Side-chain swaps in a minibinder against a bacterial DUF1640 domain-containing protein

The target is a DUF1640 domain-containing protein from bacteria, possibly a single domain of it.

Target sequence: MALMLSKTYDALLAAGAPEDKARDAAEEIAAYENRLTRIETDIALIKAEIGEIRNTMATKTWVLSAMLAQTFAILGGVAGLLKLLH

Starting binder sequence: NNGSEEEQKALDEKIASTTLTILAAAIKTFKKIAAKSSPHTAKFLDEVITLLGKMADNTTENLNDEITADEANAKPNDHGQMFADIMKKFA

The predicted pose of the binder on its target:
Amino acid sequence: MALMLSKTYDALLAAGAPEDKARDAAEEIAAYENRLTRIETDIALIKAEIGEIRNTMATKTWVLSAMLAQTFAILGGVAGLLKLLH
Amino acid sequence: NNGSEEEQKALDEKIASTTLTILAAAIKTFKKIAAKSSPHTAKFLDEVITLLGKMADNTTENLNDEITADEANAKPNDHGQMFADIMKKFA
């Protein structure tokens, strides 16, 4: 940030811009870059929220699948015990 | 997105339907076996039948969003513990 602002400032001075205008332009570019950084952060947060929604839906399927698997495990256990009791 | 949600719902319904079909068949079979078994074995099967009924209720409640995801996540452990207790009682 500070290094890029300094390079922008130096380039404008080299092009003949008055020092106060070079400083103002460099500050406007830095402010724009800060806004872009906030937008990127907001996009990352939105992606994370969408991922959380998908995980909630997958949790229901996961639990239903776990119930099916447990049904097989319990039936297998009962069948084994019935074989021993006979 | 609506297609993906529809596919997820169809998958959930198939898993639940399969589970309920298996549970219903098991309950019917165990009732028949219990009727032909010693009193000790019949009592064991009656407790297993009760557990299978609770598992069927939970499967239906989860499919129909009648319980939260947190409540549904706890049920497999609860049913596993109930089965372990039945096994211990009749070991």

All structures and binding outcomes here come from predictions of the interface, and none has been tested by experiment.

The first variant swaps Asn62 to Leu in the binder's second helix, where the asparagine rests against target Leu64. Its predicted effect, relative to the starting design, is to improve binding. The leucine keeps that contact and also reaches target Lys60, Val63 and Met67, while the binder's first helix lets go of target Met57. A branched hydrocarbon probably suits this largely nonpolar patch better than an amide, which is costly to strip of water. Leu62 is kept, and this variant becomes the parent, the best design so far and the one on which new swaps are made.

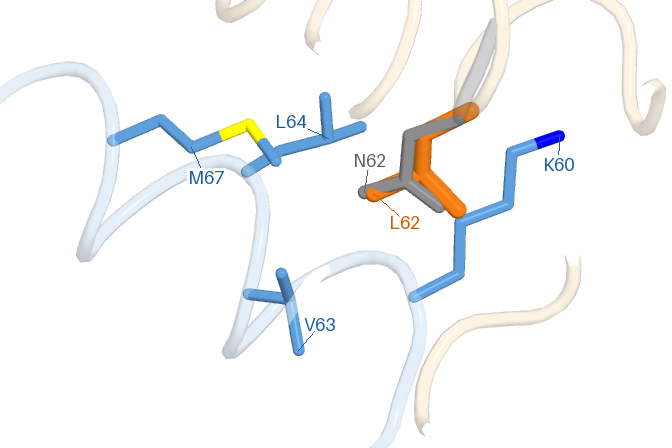
Asn62 to Leu, with the old side chain in gray, the new one in orange, and target Lys60, Val63, Leu64 and Met67 in blue. The close-ups each come from a single predicted structure, whose polar contacts are dashed; some don't hold up in repeat predictions, and the text doesn't count them.

Earlier in the same helix, Val48 to Asp replaces a side chain that lies against target Val78. This variant is predicted to bind more strongly than the parent. The aspartate still touches Val78, and binder His40 and Thr41 now meet target Leu85. A carboxylate is an odd partner for a valine, so the local contact does not explain the gain, although a small shift of the helix toward Leu85 might contribute. Asp48 is carried forward.

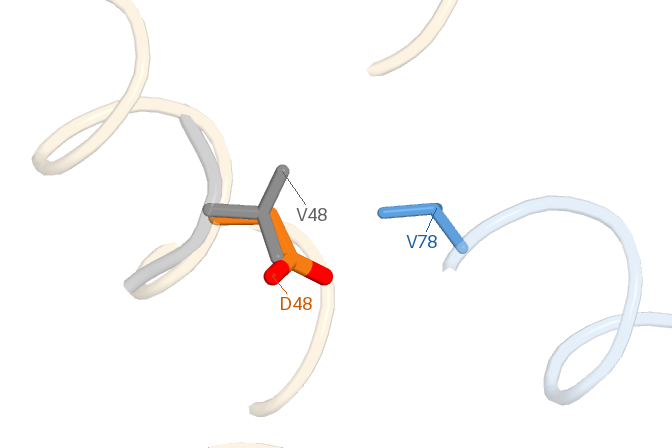
Val48 to Asp, beside target Val78.

Phe44 to Leu, also in the second helix, changes a residue whose ring spans target Val78, Leu81 and Leu82. The swap is a large predicted loss for binding. The variant cannot be placed on the target with any confidence, so there are no new contacts to interpret. Since leucine is hydrophobic too, the likely lesson is that this patch needs the reach and broad face of the ring. The parent keeps Phe44.

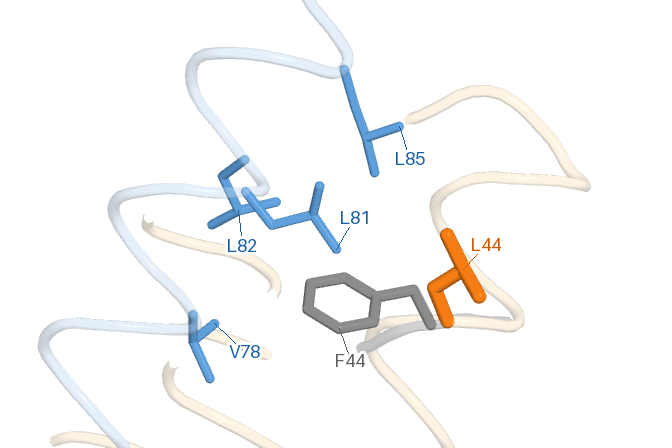
Phe44 to Leu, with target Val78, Leu81, Leu82 and Leu85.

In the binder's third helix, Pro76 to Arg alters a position that touches target Ala66 and makes a backbone hydrogen bond to target Gln70. What this does to modelled binding is strengthen it. The arginine preserves both interactions and adds packing against target Met67 and Gln70, and binder Thr59 also comes up against Met67. No salt bridge appears, so the benefit may come from the long side chain covering more surface, from relieving a helix of a proline, or from both. Arg76 joins Leu62 and Asp48 in the parent.

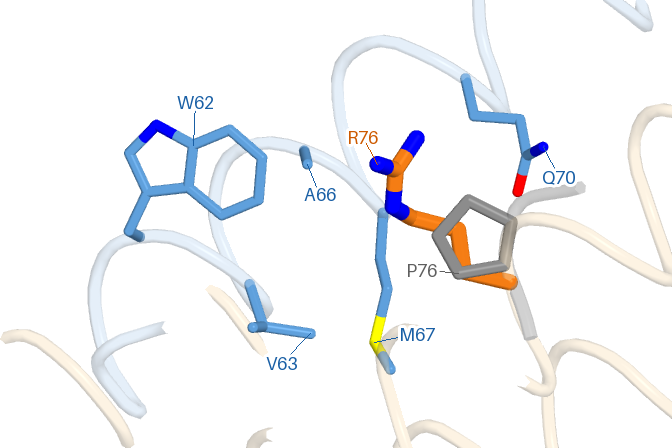
Pro76 to Arg, with target Trp62, Val63, Ala66, Met67 and Gln70.

Further along that helix, Met87 to Ser shortens a side chain that sits on target Gly77 and Leu81. The variant is expected to bind on par with the parent. Serine only grazes Leu81, which suggests that the methionine's packing is dispensable, perhaps because binder Phe44 and Phe83 already cover the same two target residues. The swap is not kept.

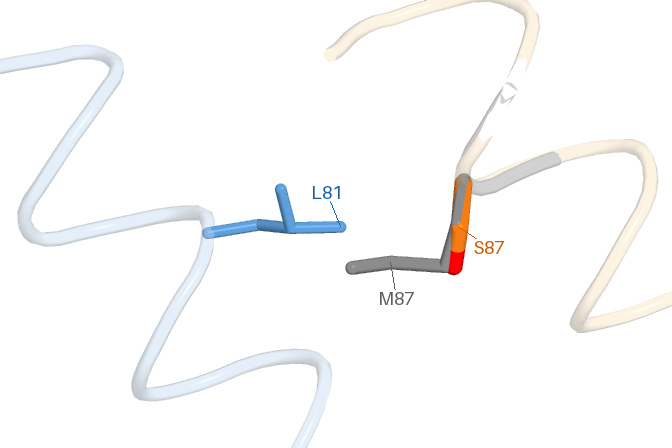
Met87 to Ser, near target Leu81.

Asn73 to Ile, again in the third helix, puts a hydrocarbon where an amide meets target Val63. It is predicted to be binding-neutral. The isoleucine touches only that same valine, while a few contacts come and go elsewhere. Unlike the leucine at binder position 62, it finds no additional partners, which may be why a similar change in chemistry brings nothing here. Asn73 stays.

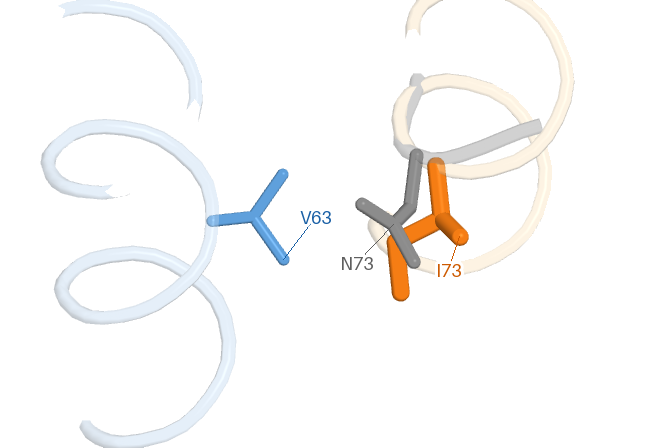
Asn73 to Ile, beside target Val63.

Back in the second helix, Thr59 to Tyr changes a residue that leans on target Met67. The computed effect is to reduce binding relative to the parent. The tyrosine lies against target Leu64 and Met67 and hydrogen bonds to the backbone of target Leu64 and Leu68. However, binder Leu11, Asp12 and Ile22 lose their respective contacts with target Thr61, Lys60 and Thr71. The bulky ring may be unsettling the first helix, at a cost that new contacts here and elsewhere do not repay. The parent retains Thr59.

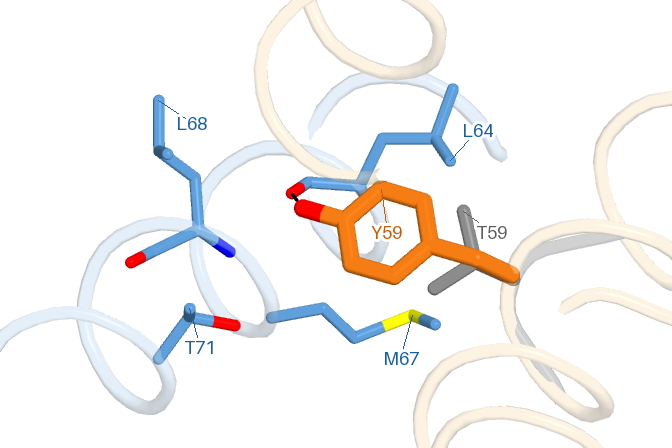
Thr59 to Tyr, with target Leu64, Met67, Leu68 and Thr71.

Phe83 to His exchanges one ring for another in the third helix, where the phenylalanine covers target Ile74, Gly77 and Val78. This variant is expected to bind about as well as the parent. The smaller, more polar histidine holds on to Ile74 alone, but binder Leu51 now reaches that residue too, and binder Ile33 meets target Leu82. Those additions may compensate for the lost packing. Phe83 remains in place.

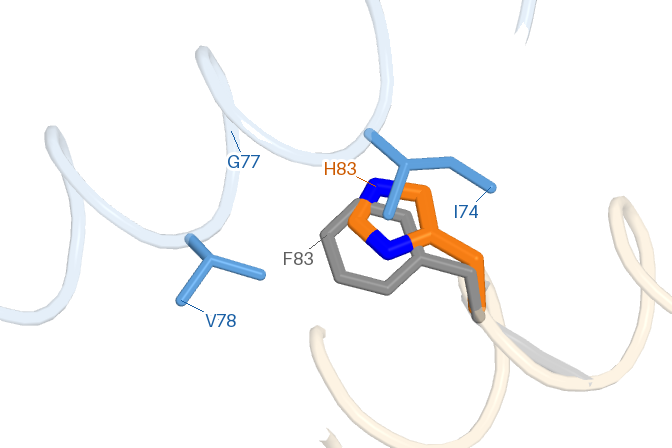
Phe83 to His, with target Ile74, Gly77 and Val78.

In the binder's first helix, Asp12 to Gln removes the charge from a residue that touches target Lys60, Thr61 and Leu64 and hydrogen bonds to Thr61. The swap is neutral for predicted binding. Glutamine maintains all of this and adds a hydrogen bond to the backbone of target Met57, in a loop. Such a bond may do little more than replace one with water, and the parent is unchanged.

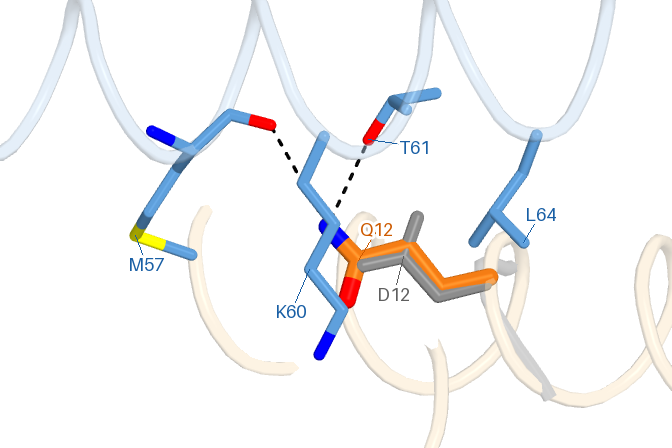
Asp12 to Gln, with target Met57, Lys60, Thr61 and Leu64.

Asp70 to Ser, in the third helix, changes a residue that hydrogen bonds to the backbone of target Ala58. What it does to computed binding is essentially nothing. The serine has no lasting contact with the target, so the bond to this loop seems to be worth little, much like the one gained in the previous variant. Asp70 is retained.

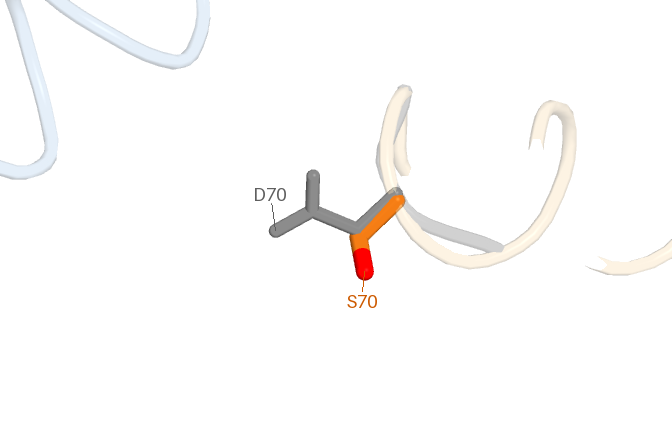
Asp70 to Ser, with no target residue near enough to be drawn.

Thr59 to Asp brings a negative charge to the second-helix position that rests on target Met67. Binding is expected to be comparable to the parent's. Aspartate keeps the methionine contact, though binder Leu62 loses its own contact with that residue. Being close to threonine in size, it probably fits where tyrosine was awkward. It is not carried forward.

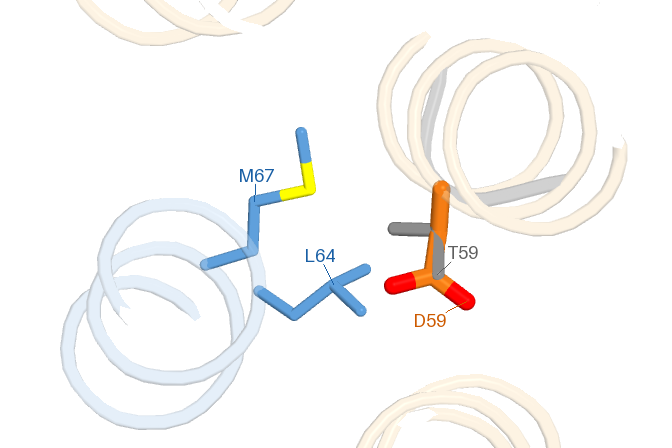
Thr59 to Asp, with target Leu64 and Met67.

Thr59 to Leu replaces the same threonine, still against target Met67, with a purely nonpolar side chain. In the prediction this is binding-neutral. Leucine reaches target Leu64 as well as Met67, but binder Asp12, Ile22 and Asn58 each give up a contact. Taken together, the swaps here suggest a site that cares little about polarity but has trouble with a large, rigid ring. The threonine stays.

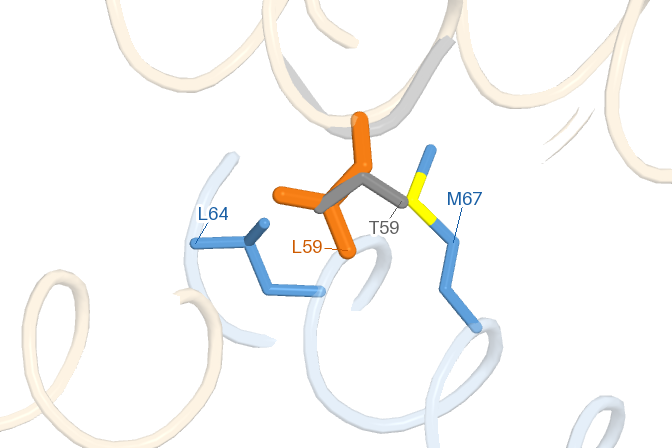
Thr59 to Leu, with target Leu64 and Met67.

Near the start of the first helix, Gln8 to Glu turns an amide that hydrogen bonds to target Thr61 into a carboxylate. This does essentially nothing to predicted binding. The bond persists and no other contact changes, presumably because either group can accept a hydrogen bond from the threonine. The parent keeps Gln8.

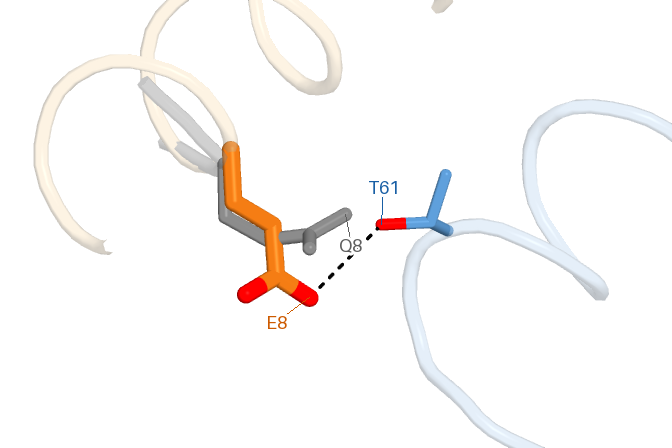
Gln8 to Glu, beside target Thr61.

One turn along, Asp12 to Glu lengthens the acidic side chain that sits among target Lys60, Thr61 and Leu64 and bonds to the threonine. The variant is expected to match the parent in binding. Glutamate preserves those interactions and forms a salt bridge with Lys60, while binder Leu11 slips off Thr61. In the parent that lysine already pairs with binder Asp65, so a second acid may have little to add. Asp12 is left as it is.

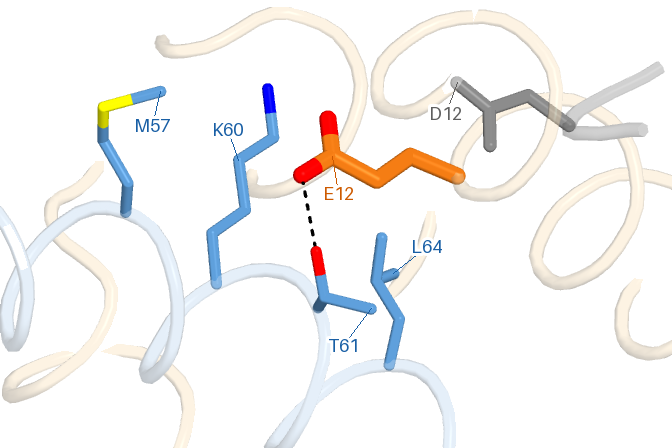
Asp12 to Glu, with target Met57, Lys60, Thr61 and Leu64.

Ala91 to Glu changes the binder's C-terminal residue, which only brushes target Leu81. The swap is computed to be neutral for binding. Glutamate makes the same glancing approach, and at the end of the chain its charge can probably remain in water. It is not adopted.

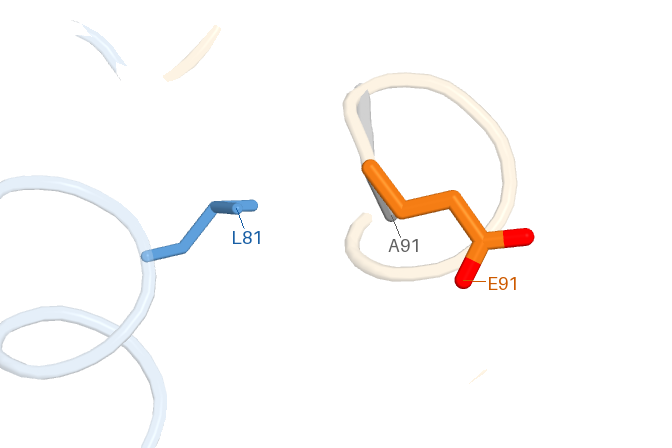
Ala91 to Glu, near target Leu81.

Ala26 to Phe places an aromatic ring in the first helix, where a methyl group meets target Leu75. Relative to the parent, modelled binding hardly moves. The ring finds only the same leucine, and binder Ile22 loses touch with target Thr71. There appears to be room for a large residue here, but no further target surface for it to engage. Ala26 stays.

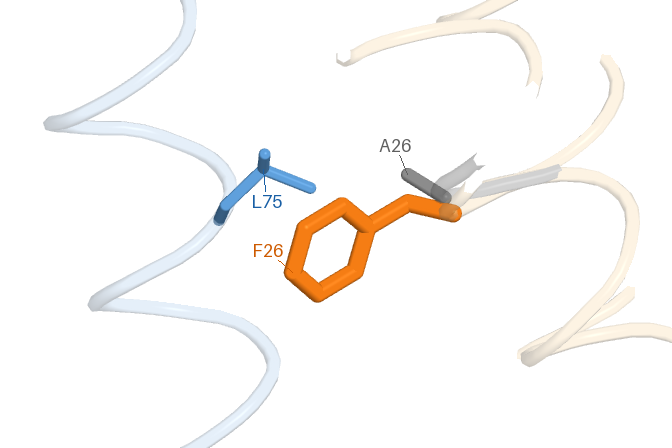
Ala26 to Phe, beside target Leu75.

Ile15 to Tyr, also in the first helix, replaces a side chain nestled against target Leu64 and Leu68. This variant is predicted to bind much as the parent does. Tyrosine keeps both leucines and extends to target Thr61 and Ser65. Among other shifts, binder Gln8 loses its hydrogen bond to Thr61, and binder Thr18 takes over from Thr19 against Leu68. The gains and losses plausibly cancel, and Ile15 is retained.

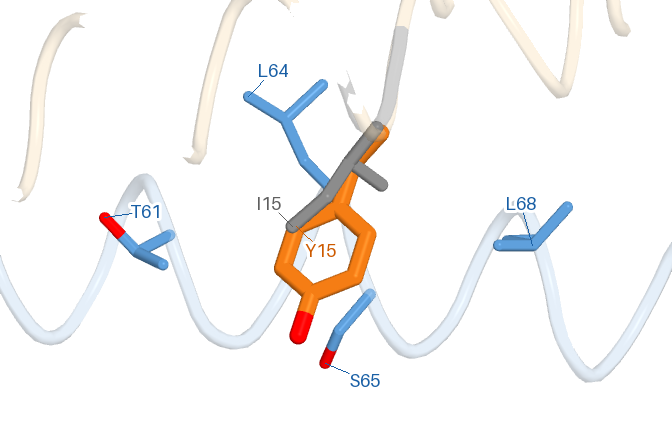
Ile15 to Tyr, with target Thr61, Leu64, Ser65 and Leu68.

The best design overall combines Asn62 to Leu, Val48 to Asp and Pro76 to Arg. It is predicted to bind far better than the starting design, and its interface is modelled with confidence.

Final binder sequence: NNGSEEEQKALDEKIASTTLTILAAAIKTFKKIAAKSSPHTAKFLDEDITLLGKMADNTTELLNDEITADEANAKRNDHGQMFADIMKKFA

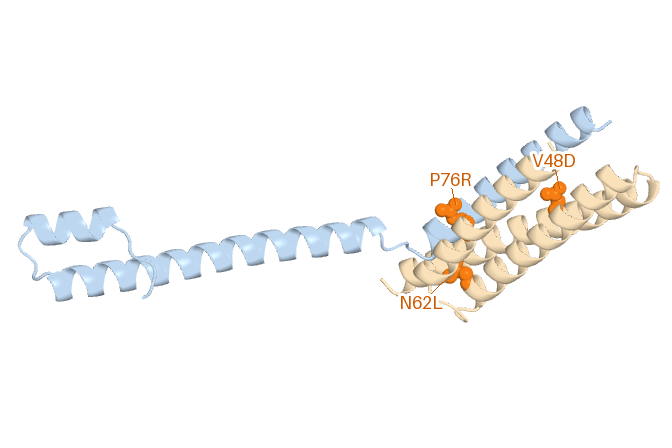
The whole final complex, with the target in pale blue, the binder in pale orange, and the side chains that differ from the start as orange spheres.

What the predictions favor against this target is broad coverage of its long, mostly hydrophobic helical surface, from Lys60 to Leu85. At one end they favor a large aromatic at binder position 44, across target Val78, Leu81 and Leu82. Toward the other they favor leucine at binder position 62, among target Val63, Leu64 and Met67, and arginine over proline at position 76, along target Ala66, Met67 and Gln70. They also prefer aspartate to valine at binder position 48, though for no clear local reason. Binder Leu23, Phe30, Leu45, Leu52 and Met55 supply further nonpolar packing and Asp65 a salt bridge, but none of these was varied.

The predictions argue against shrinking binder Phe44 to leucine and against a ring as bulky as tyrosine at position 59. They tolerate smaller, more polar residues at binder positions 83 and 87, and offer no reward for extra bulk at 15 or 26, or for additional polar bonds around target Met57 and Lys60. A new contact seems most likely to be favored when it extends the packing on the target's helix while leaving the neighboring packing largely intact.